The starting design was a nanobody modelled against Cas2, a bacterial CRISPR-associated endoribonuclease.

Target: MGKENLHVVCYDVVDDRRRQRVADVLKDFGARVQKSVFECVLDATRRRRLENRLSRLIDKNTDSILIYALCAACVDRKSSLGLAQTGMPESVKIL

Starting nanobody: QVQLQESGGGTVQPGGSLKLSCSAAPEFDLGFYVMGWFRQAPGQEREFVAGISTIEDETYYADSVKGRFTISRDNAMNAVYLQMNSVKAEDTAVYYCAASPRLGFNDKRSAFAYWGQGTQVTVSS

Structure prediction before any mutation:
């Protein structure tokens, strides 16, 4: 029952099979939000378990994984941009 | 965001000892990050001194300080320390605490995303 934080996990894994395995592990801990970015709500125990599993999968010489722990205030300030809206443009006003 | 704060700098005689501390607000848990100490003497590039990983708290040292300096971490205090023993004139520098979001240890300056403002250590007779 430890304090949980949102963790943003970004990875750059060169090998296709290793990259898929990294993603499969991350699905056990959180949700994919971009092709190589997951958001995981973790306490310290689960964070350490995630680190250990990922460390066994990557090639430390070629692969990179970044994990950012966000405080609650930082989570409230998240924003997103994108997901094309196909809505009709509003009428053009001619003055 | 992240604010790392170094303390414990000062003047020390050659052969003496000094302990540097690095802390952060409780919201930024240093236990989640690979932590490092870097130093920069005037006219020099910032260089790696010591590091401590998140996995098993493995420690790493530059050859120039190995056997003299010890890095440690205290997660209960949310702090990282650099114990400097048997200091030499060449240890005179500004010492910086740094944190990396990378999984795994890397001693390159570019691997570290968060930096303190630095604390001066001066070794003089």
């Amino acid at each position: 029952m430890g304090k949980e934080n949102l963790h943003v996990v970004c990875y750059d894994v060169v090998d296709d099979r290793r990259r898929q395995r990294v993603a499969d592990v991350l699905k056990d801990f959180g949700a994919r939000v971009q092709k190589s970015v997951f958001e995981c709500v973790l306490d310290a125990t689960r964070r350490r378990r995630l680190e250990n599993r990922l460390s066994r999968l990557i090639d430390k010489n070629t692969d990179s994984i970044l994990i950012y722990a966000l405080c609650a205030a930082c989570v409230d300030r998240k924003s997103s941009l994108g997901l094309a809206q196909t809505g009709m443009p509003e009428s053009v006003k001619i003055l | 965001q992240v604010q790392l704060q170094e303390s414990g700098g000062g003047t020390v005689q050659p052969g003496g000892s000094l302990k540097l501390s690095c802390s952060a607000a409780p919201e930024f848990d240093l236990g989640f990050y690979v932590m490092g100490w870097f130093r920069q003497a005037p006219g020099q590039e910032r260089e790696f001194v010591a590091g401590i990983s998140t996995i098993e708290d493995e420690t790493y040292y530059a050859d120039s300080v190995k056997g003299r300096f010890t890095i440690s971490r205290d997660n209960a205090m949310n702090a990282v320390y650099l114990q400097m023993n048997s200091v030499k004139a060449e240890d005179t520098a500004v010492y910086y605490c740094a944190a990396s979001p990378r999984l795994g240890f890397n001693d390159k300056r570019s691997a570290f995303a968060y930096w303190g403002q630095g604390t001066q250590v001066t070794v003089s007779s």

All structures and shifts in binding described here were computed, and none was checked by experiment. Numbering is sequential along each chain, and edits always refer to the nanobody.

CDR3 lay along a target strand, with P101 and L103 making backbone hydrogen bonds to target I67 and I65. The L103 side chain rested against target E51, L54 and I65, while R102 hydrogen-bonded to target S64 and leaned on L66. Both P101 and Y114 met target Y68. In CDR1, F32 sat against target H7, R47 and A69, its backbone bonded to R47, and Y33 hydrogen-bonded to the backbone of A69. In CDR2, T54 hydrogen-bonded to target E51.

The variant with T54P, I55P and R102E was a far poorer predicted binder than the start, which remained the template for further edits. It could not be placed reliably. Consecutive prolines may have distorted CDR2, while glutamate reversed the charge of the side chain bonded to target S64.

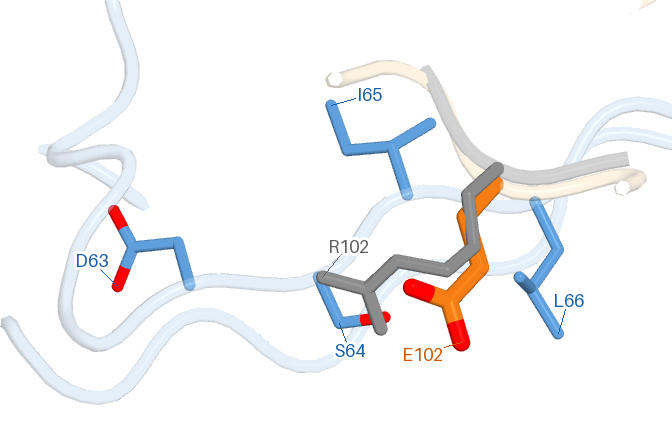
R102E laid onto the template's pose near target S64 and L66, with the old side chain gray, the new one orange and target residues blue. The close-ups each come from a single predicted structure, whose polar contacts are dashed; the text counts only contacts that most of the models share.

V34A with I55L scored above the template. Position 34 in CDR1 had no lasting target contact before or after. Position 55 in CDR2 went from grazing target N52 and S55 to grazing R48 and N52, and binder Y114 loosened against target Y68. These contacts did not explain the gain. Both edits entered the template.

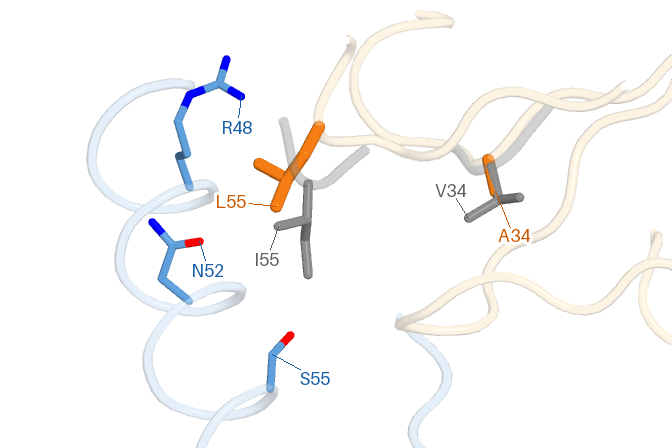
I55L and V34A with target R48, N52 and S55.

F32Y with T54V was predicted to diminish binding sharply, and no dependable pose emerged. Tyrosine added a hydroxyl to a ring lying among target H7, A44, R47 and A69, where a polar group may have been hard to accommodate. Valine removed the hydroxyl bonded to target E51.

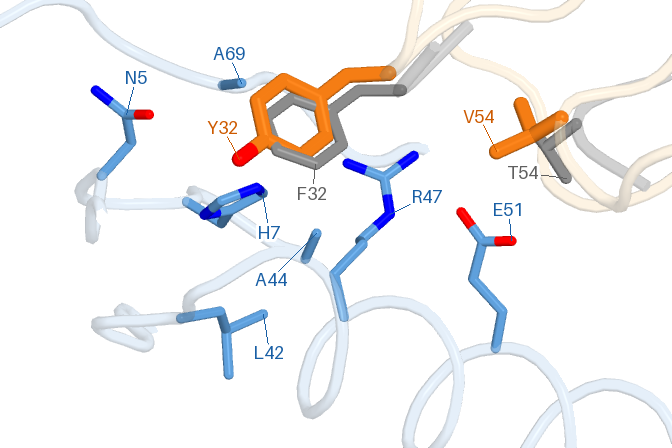
F32Y and T54V with target H7, R47, E51 and A69.

Predicted affinity was much lower with Y33K and L103F, and the pose was uncertain. A flexible, charged lysine replaced the tyrosine bonded to target A69, and a bulkier ring replaced the leucine lodged between the target's helix and strand. Either could have disturbed the fit.

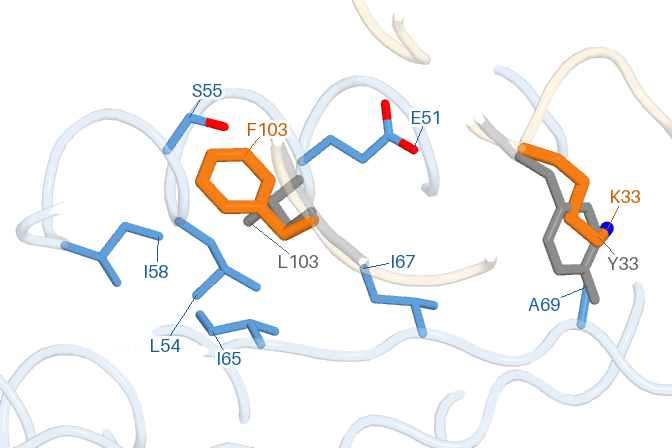
L103F and Y33K laid onto the template's pose near target L54, I65 and A69.

F32Y with Y33W scored far below the template. Both CDR1 positions stayed aromatic, but the first gained a hydroxyl and the second lost the one available to bond with target A69. Without a trustworthy pose, the cause remained open.

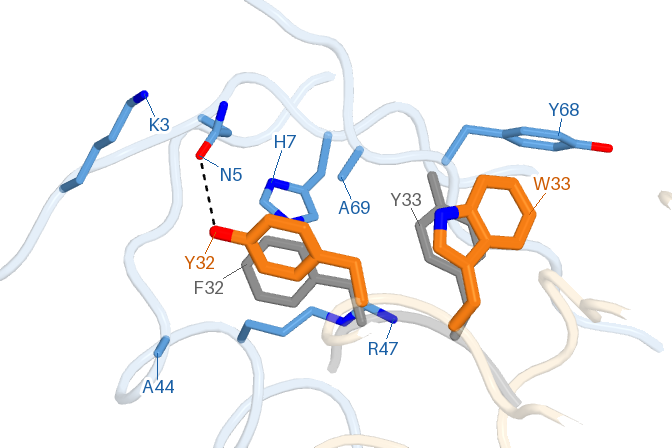
F32Y and Y33W with target H7, R47, Y68 and A69.

Combining P101G and L103I was predicted to be severely damaging and left the binding mode unresolved. Both positions had paired with the target strand, at I67 and I65. Glycine frees a backbone that proline restrains, and isoleucine branches closer to the backbone than leucine, so the pairing may have suffered.

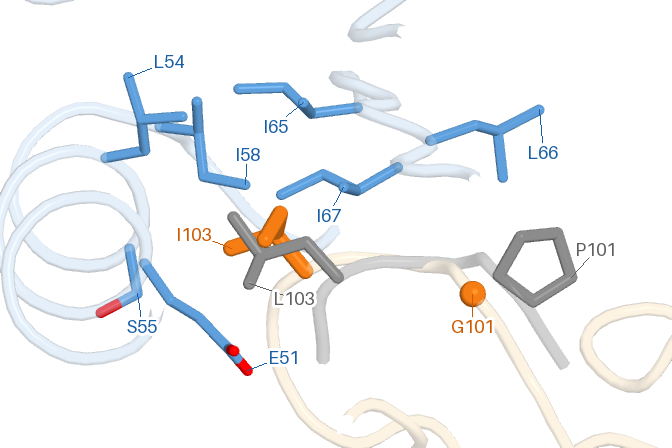
L103I and P101G with target L54, I65 and I67.

P101Y with L103W made a much poorer predicted binder, with no reliable placement. Large aromatic rings at the same two positions may have kept CDR3 from approaching target I65 and I67 closely enough for backbone hydrogen bonds.

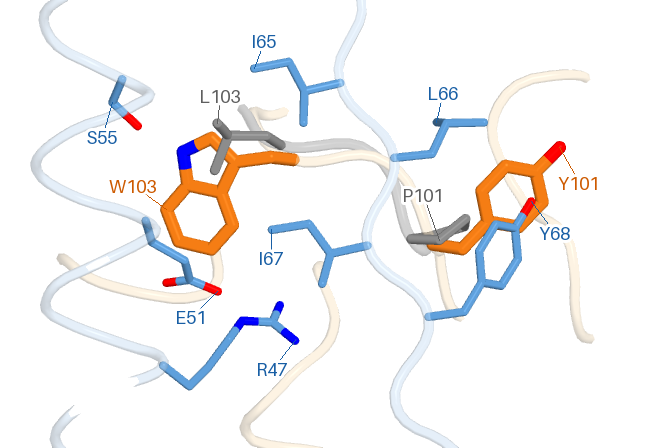
L103W and P101Y laid onto the template's pose near target E51, I65, I67 and Y68.

With L55S and L103T, predicted affinity was far lower and the pose indefinite. Binder L55 had only brushed target R48 and N52, whereas L103 had nestled against target E51, L54 and I65. Both replacements were smaller and polar, which plausibly cost hydrophobic packing.

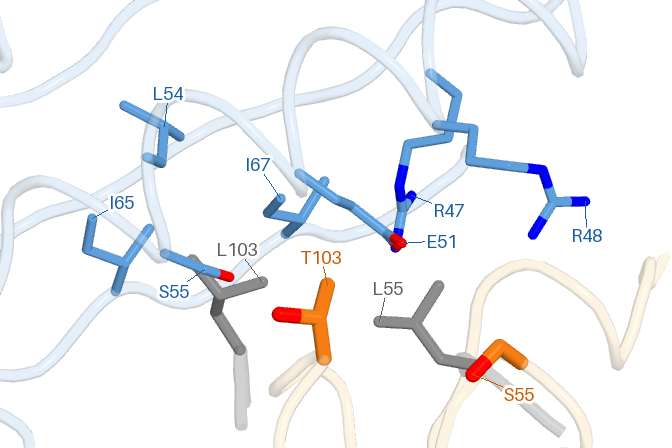
L103T and L55S laid onto the template's pose near target R48, E51, L54 and I65.

L103F with Y114F scored below the template. F103 kept the leucine's contacts, including the backbone bond to target I65, and also reached target S55 and I58. F114 settled against target Y68, which the tyrosine had only skimmed. The contacts did not account for the loss: touching more of the target need not mean fitting it better.

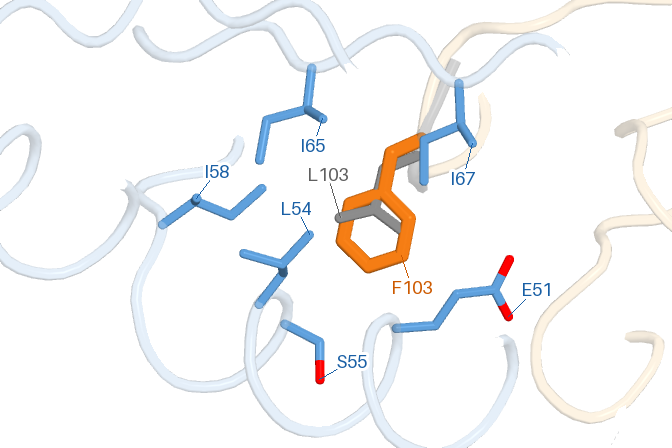
L103F with target E51, L54, S55, I58 and I65.

F32D and L103A together were predicted to diminish binding greatly, and the variant had no credible pose. Aspartate put a charge where a ring had covered target H7, A44, R47 and A69, and alanine shortened the side chain that had reached target L54. Both patches probably lost buried nonpolar surface.

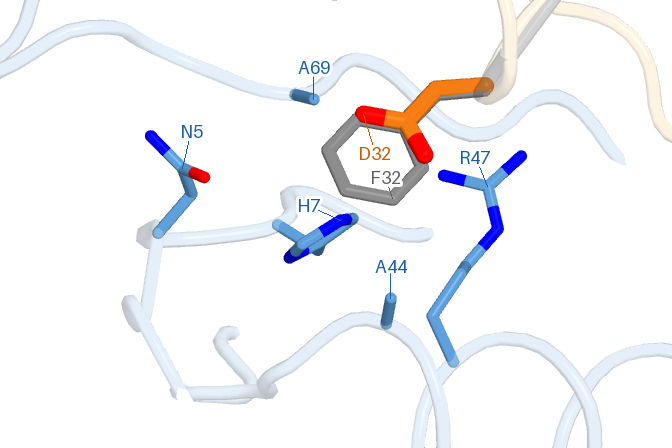
F32D laid onto the template's pose near target H7, A44, R47 and A69.

T54V with G104H was predicted to boost binding. Valine, similar in shape to threonine, exchanged the hydrogen bond to target E51 for packing against it. In CDR3, G104 had made no persistent contact, but histidine reached target S55, I58 and K60, and binder L103 also gained target S55. The wider contact may have helped, although neither edit was tested alone. Both joined the template, showing that T54V, earlier paired with F32Y, could belong to a favorable combination.

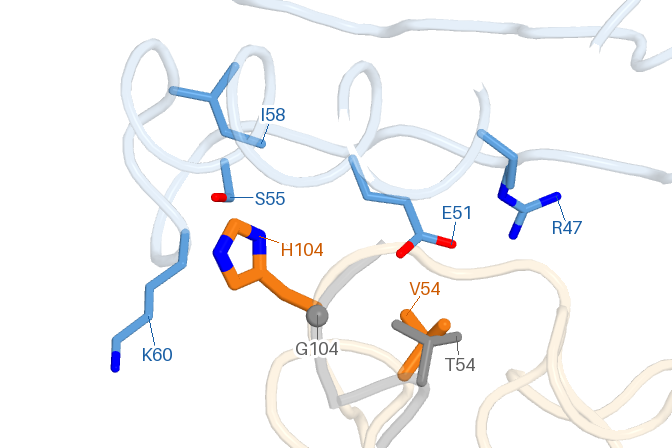
T54V and G104H with target E51, S55, I58 and K60.

The variant carrying F32W, Y33W and H104V was a better predicted binder. W32 kept the contacts with target H7, R47 and A69 and the backbone bond to R47, while adding A44 and R48. W33 traded the hydrogen bond to target A69 for packing against Y68 and A69. V104 touched only target K60, and binder L103 lost target S55.

Broader aromatic coverage in CDR1 may have outweighed the reduced CDR3 contact. Y33W had fared badly alongside F32Y on an earlier template, a reminder not to judge an edit by one combination. All three edits were carried into the template.

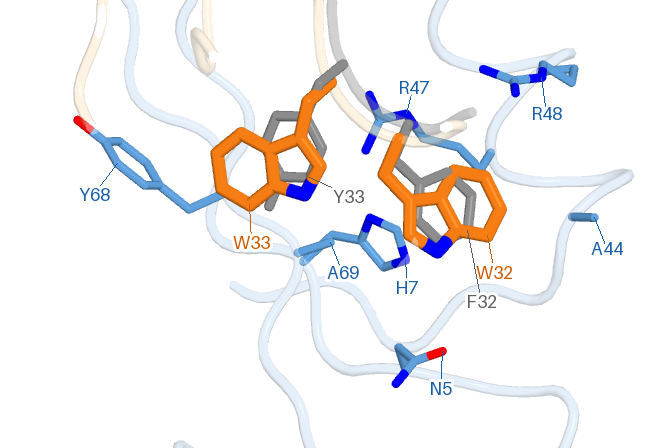
F32W and Y33W with target H7, A44, R47, R48, Y68 and A69.

G31K, R102K and Y114G together scored far below this template. K31 in CDR1 lost the glycine's backbone bond to target R48. K102 still lay against target L66 but no longer bonded to S64, suggesting that positive charge alone did not replace arginine. G114 gave up a faint contact with target Y68. Elsewhere, binder L55 shifted from target S55 to R48, binder W32 reached target D43 and binder E56 formed a salt bridge with target R48, evidently without making up the loss.

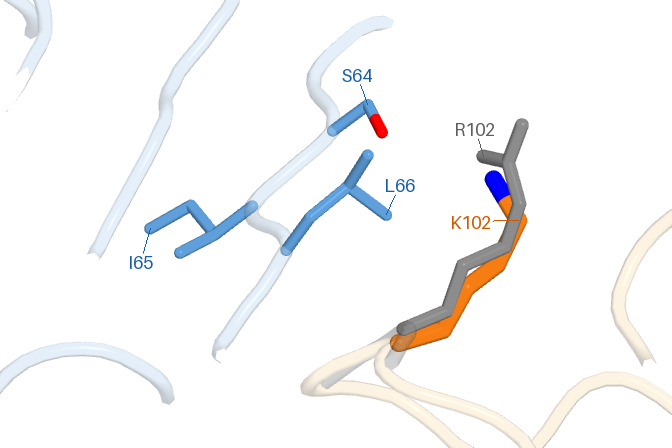
R102K with target S64, I65 and L66.

The combination of W32Q, V54R and L103F was predicted to be highly damaging, and its orientation on the target was unclear. Glutamine removed the broad CDR1 ring. Arginine might have been expected to pair with target E51, but it and F103 both added bulk beside that residue and may have crowded it.

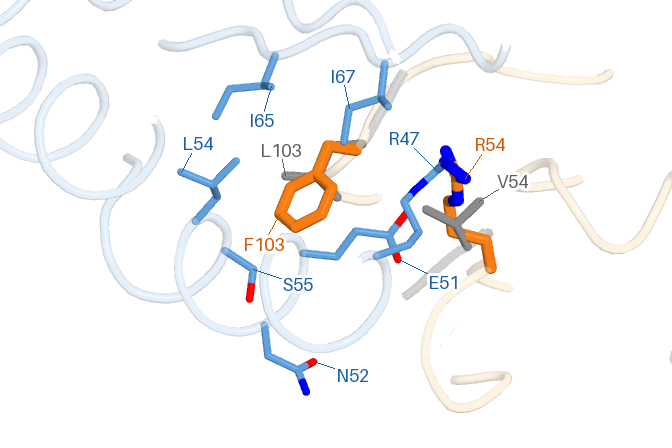
L103F and V54R with target E51, N52, L54 and I65.

L103W with V104I gave much lower predicted affinity and no secure pose. Isoleucine added just one carbon near target K60, whereas tryptophan greatly enlarged the side chain facing target L54 and I65. Crowding there was a plausible cause, though the pair did not isolate it.

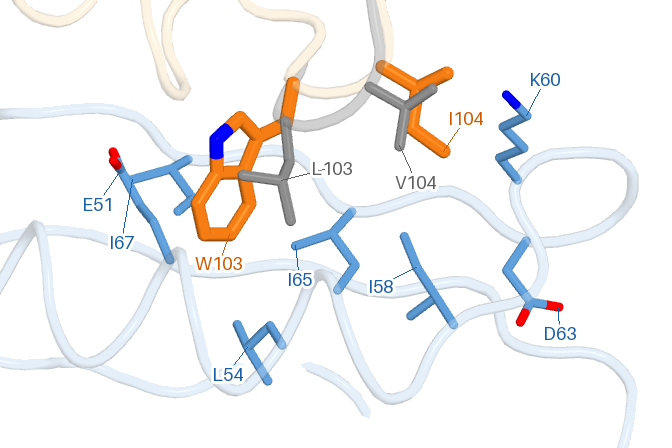
L103W and V104I with target L54, I58, K60 and I65.

R102T with L103I was a far poorer predicted binder that could not be positioned with confidence. Threonine probably lacked the arginine's reach toward target S64 and L66. The edits also created a run of three β-branched residues with binder V104, which may have reshaped the loop.

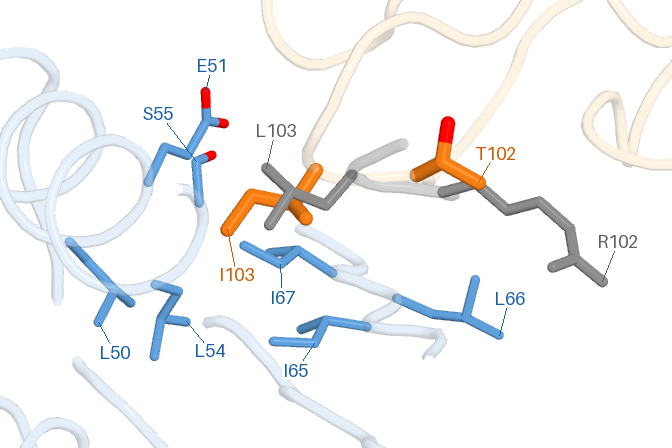
L103I and R102T with target E51, L54, I65 and L66.

V54W and L103F were predicted to diminish binding steeply, leaving the pose in doubt. Valine and leucine had both rested on target E51, and two large rings may have been too much for that face of the helix.

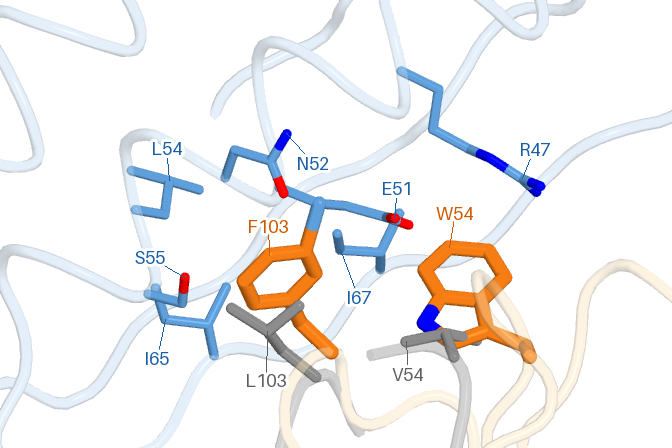
L103F and V54W with target R47, E51, L54 and S55.

W32Q with L103G scored far below the template and yielded no convincing pose. The edits removed both the ring spanning target H7, R47 and A69 and the side chain set against target L54 and I65, probably weakening two anchors at once.

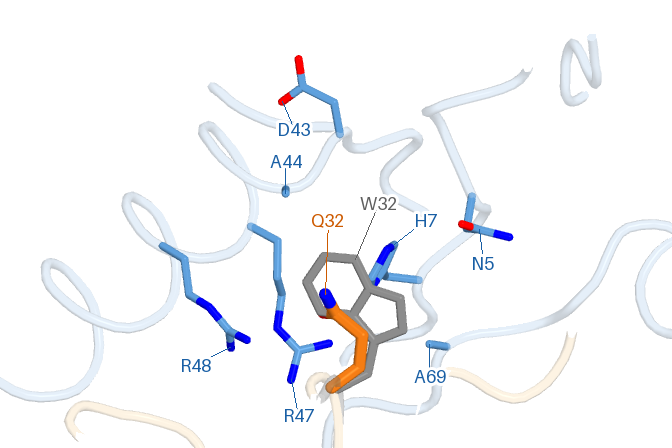
W32Q laid onto the template's pose near target H7, A44, R47, R48 and A69.

The best design overall carried F32W, Y33W, V34A, T54V, I55L and G104V relative to the start. Its predicted affinity was far higher, and its interface was modelled with confidence.

Final nanobody: QVQLQESGGGTVQPGGSLKLSCSAAPEFDLGWWAMGWFRQAPGQEREFVAGISVLEDETYYADSVKGRFTISRDNAMNAVYLQMNSVKAEDTAVYYCAASPRLVFNDKRSAFAYWGQGTQVTVSS

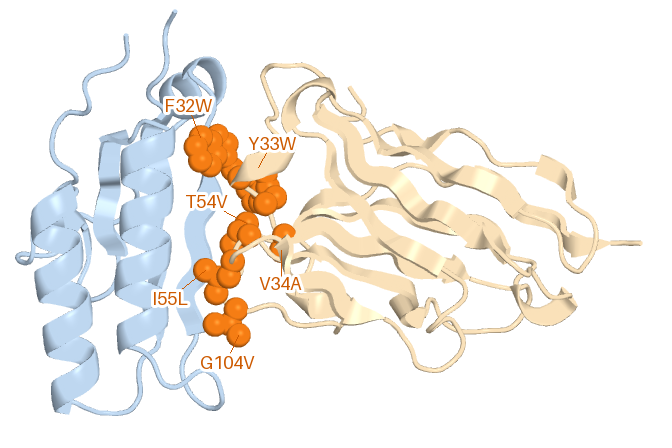
The final complex, with the target pale blue, the nanobody pale orange and the side chains that differ from the start as orange spheres.

For this target, the predictions favored a CDR3 that kept P101, R102 and L103. Proline and leucine paired through their backbones with target I67 and I65, and arginine reached target S64 and L66. Every variant that replaced L103 scored lower, whether the substitute was larger, smaller, polar or differently branched, although each also carried other edits.

In CDR1, the predictions favored broad aromatic side chains, with W32 over target H7, A44, R47, R48 and A69 and W33 against target Y68 and A69, alongside a G31 whose backbone bonded to target R48. Modest hydrophobic residues suited the remaining contacts: binder V54 and L55 on the target helix around E51 and S55, and binder V104 beside target K60. The combinations to avoid were those that altered binder positions 101 to 103, placed tyrosine or a nonaromatic polar residue at 32, introduced lysine at 31 or 33, or put proline or a bulky side chain at 54.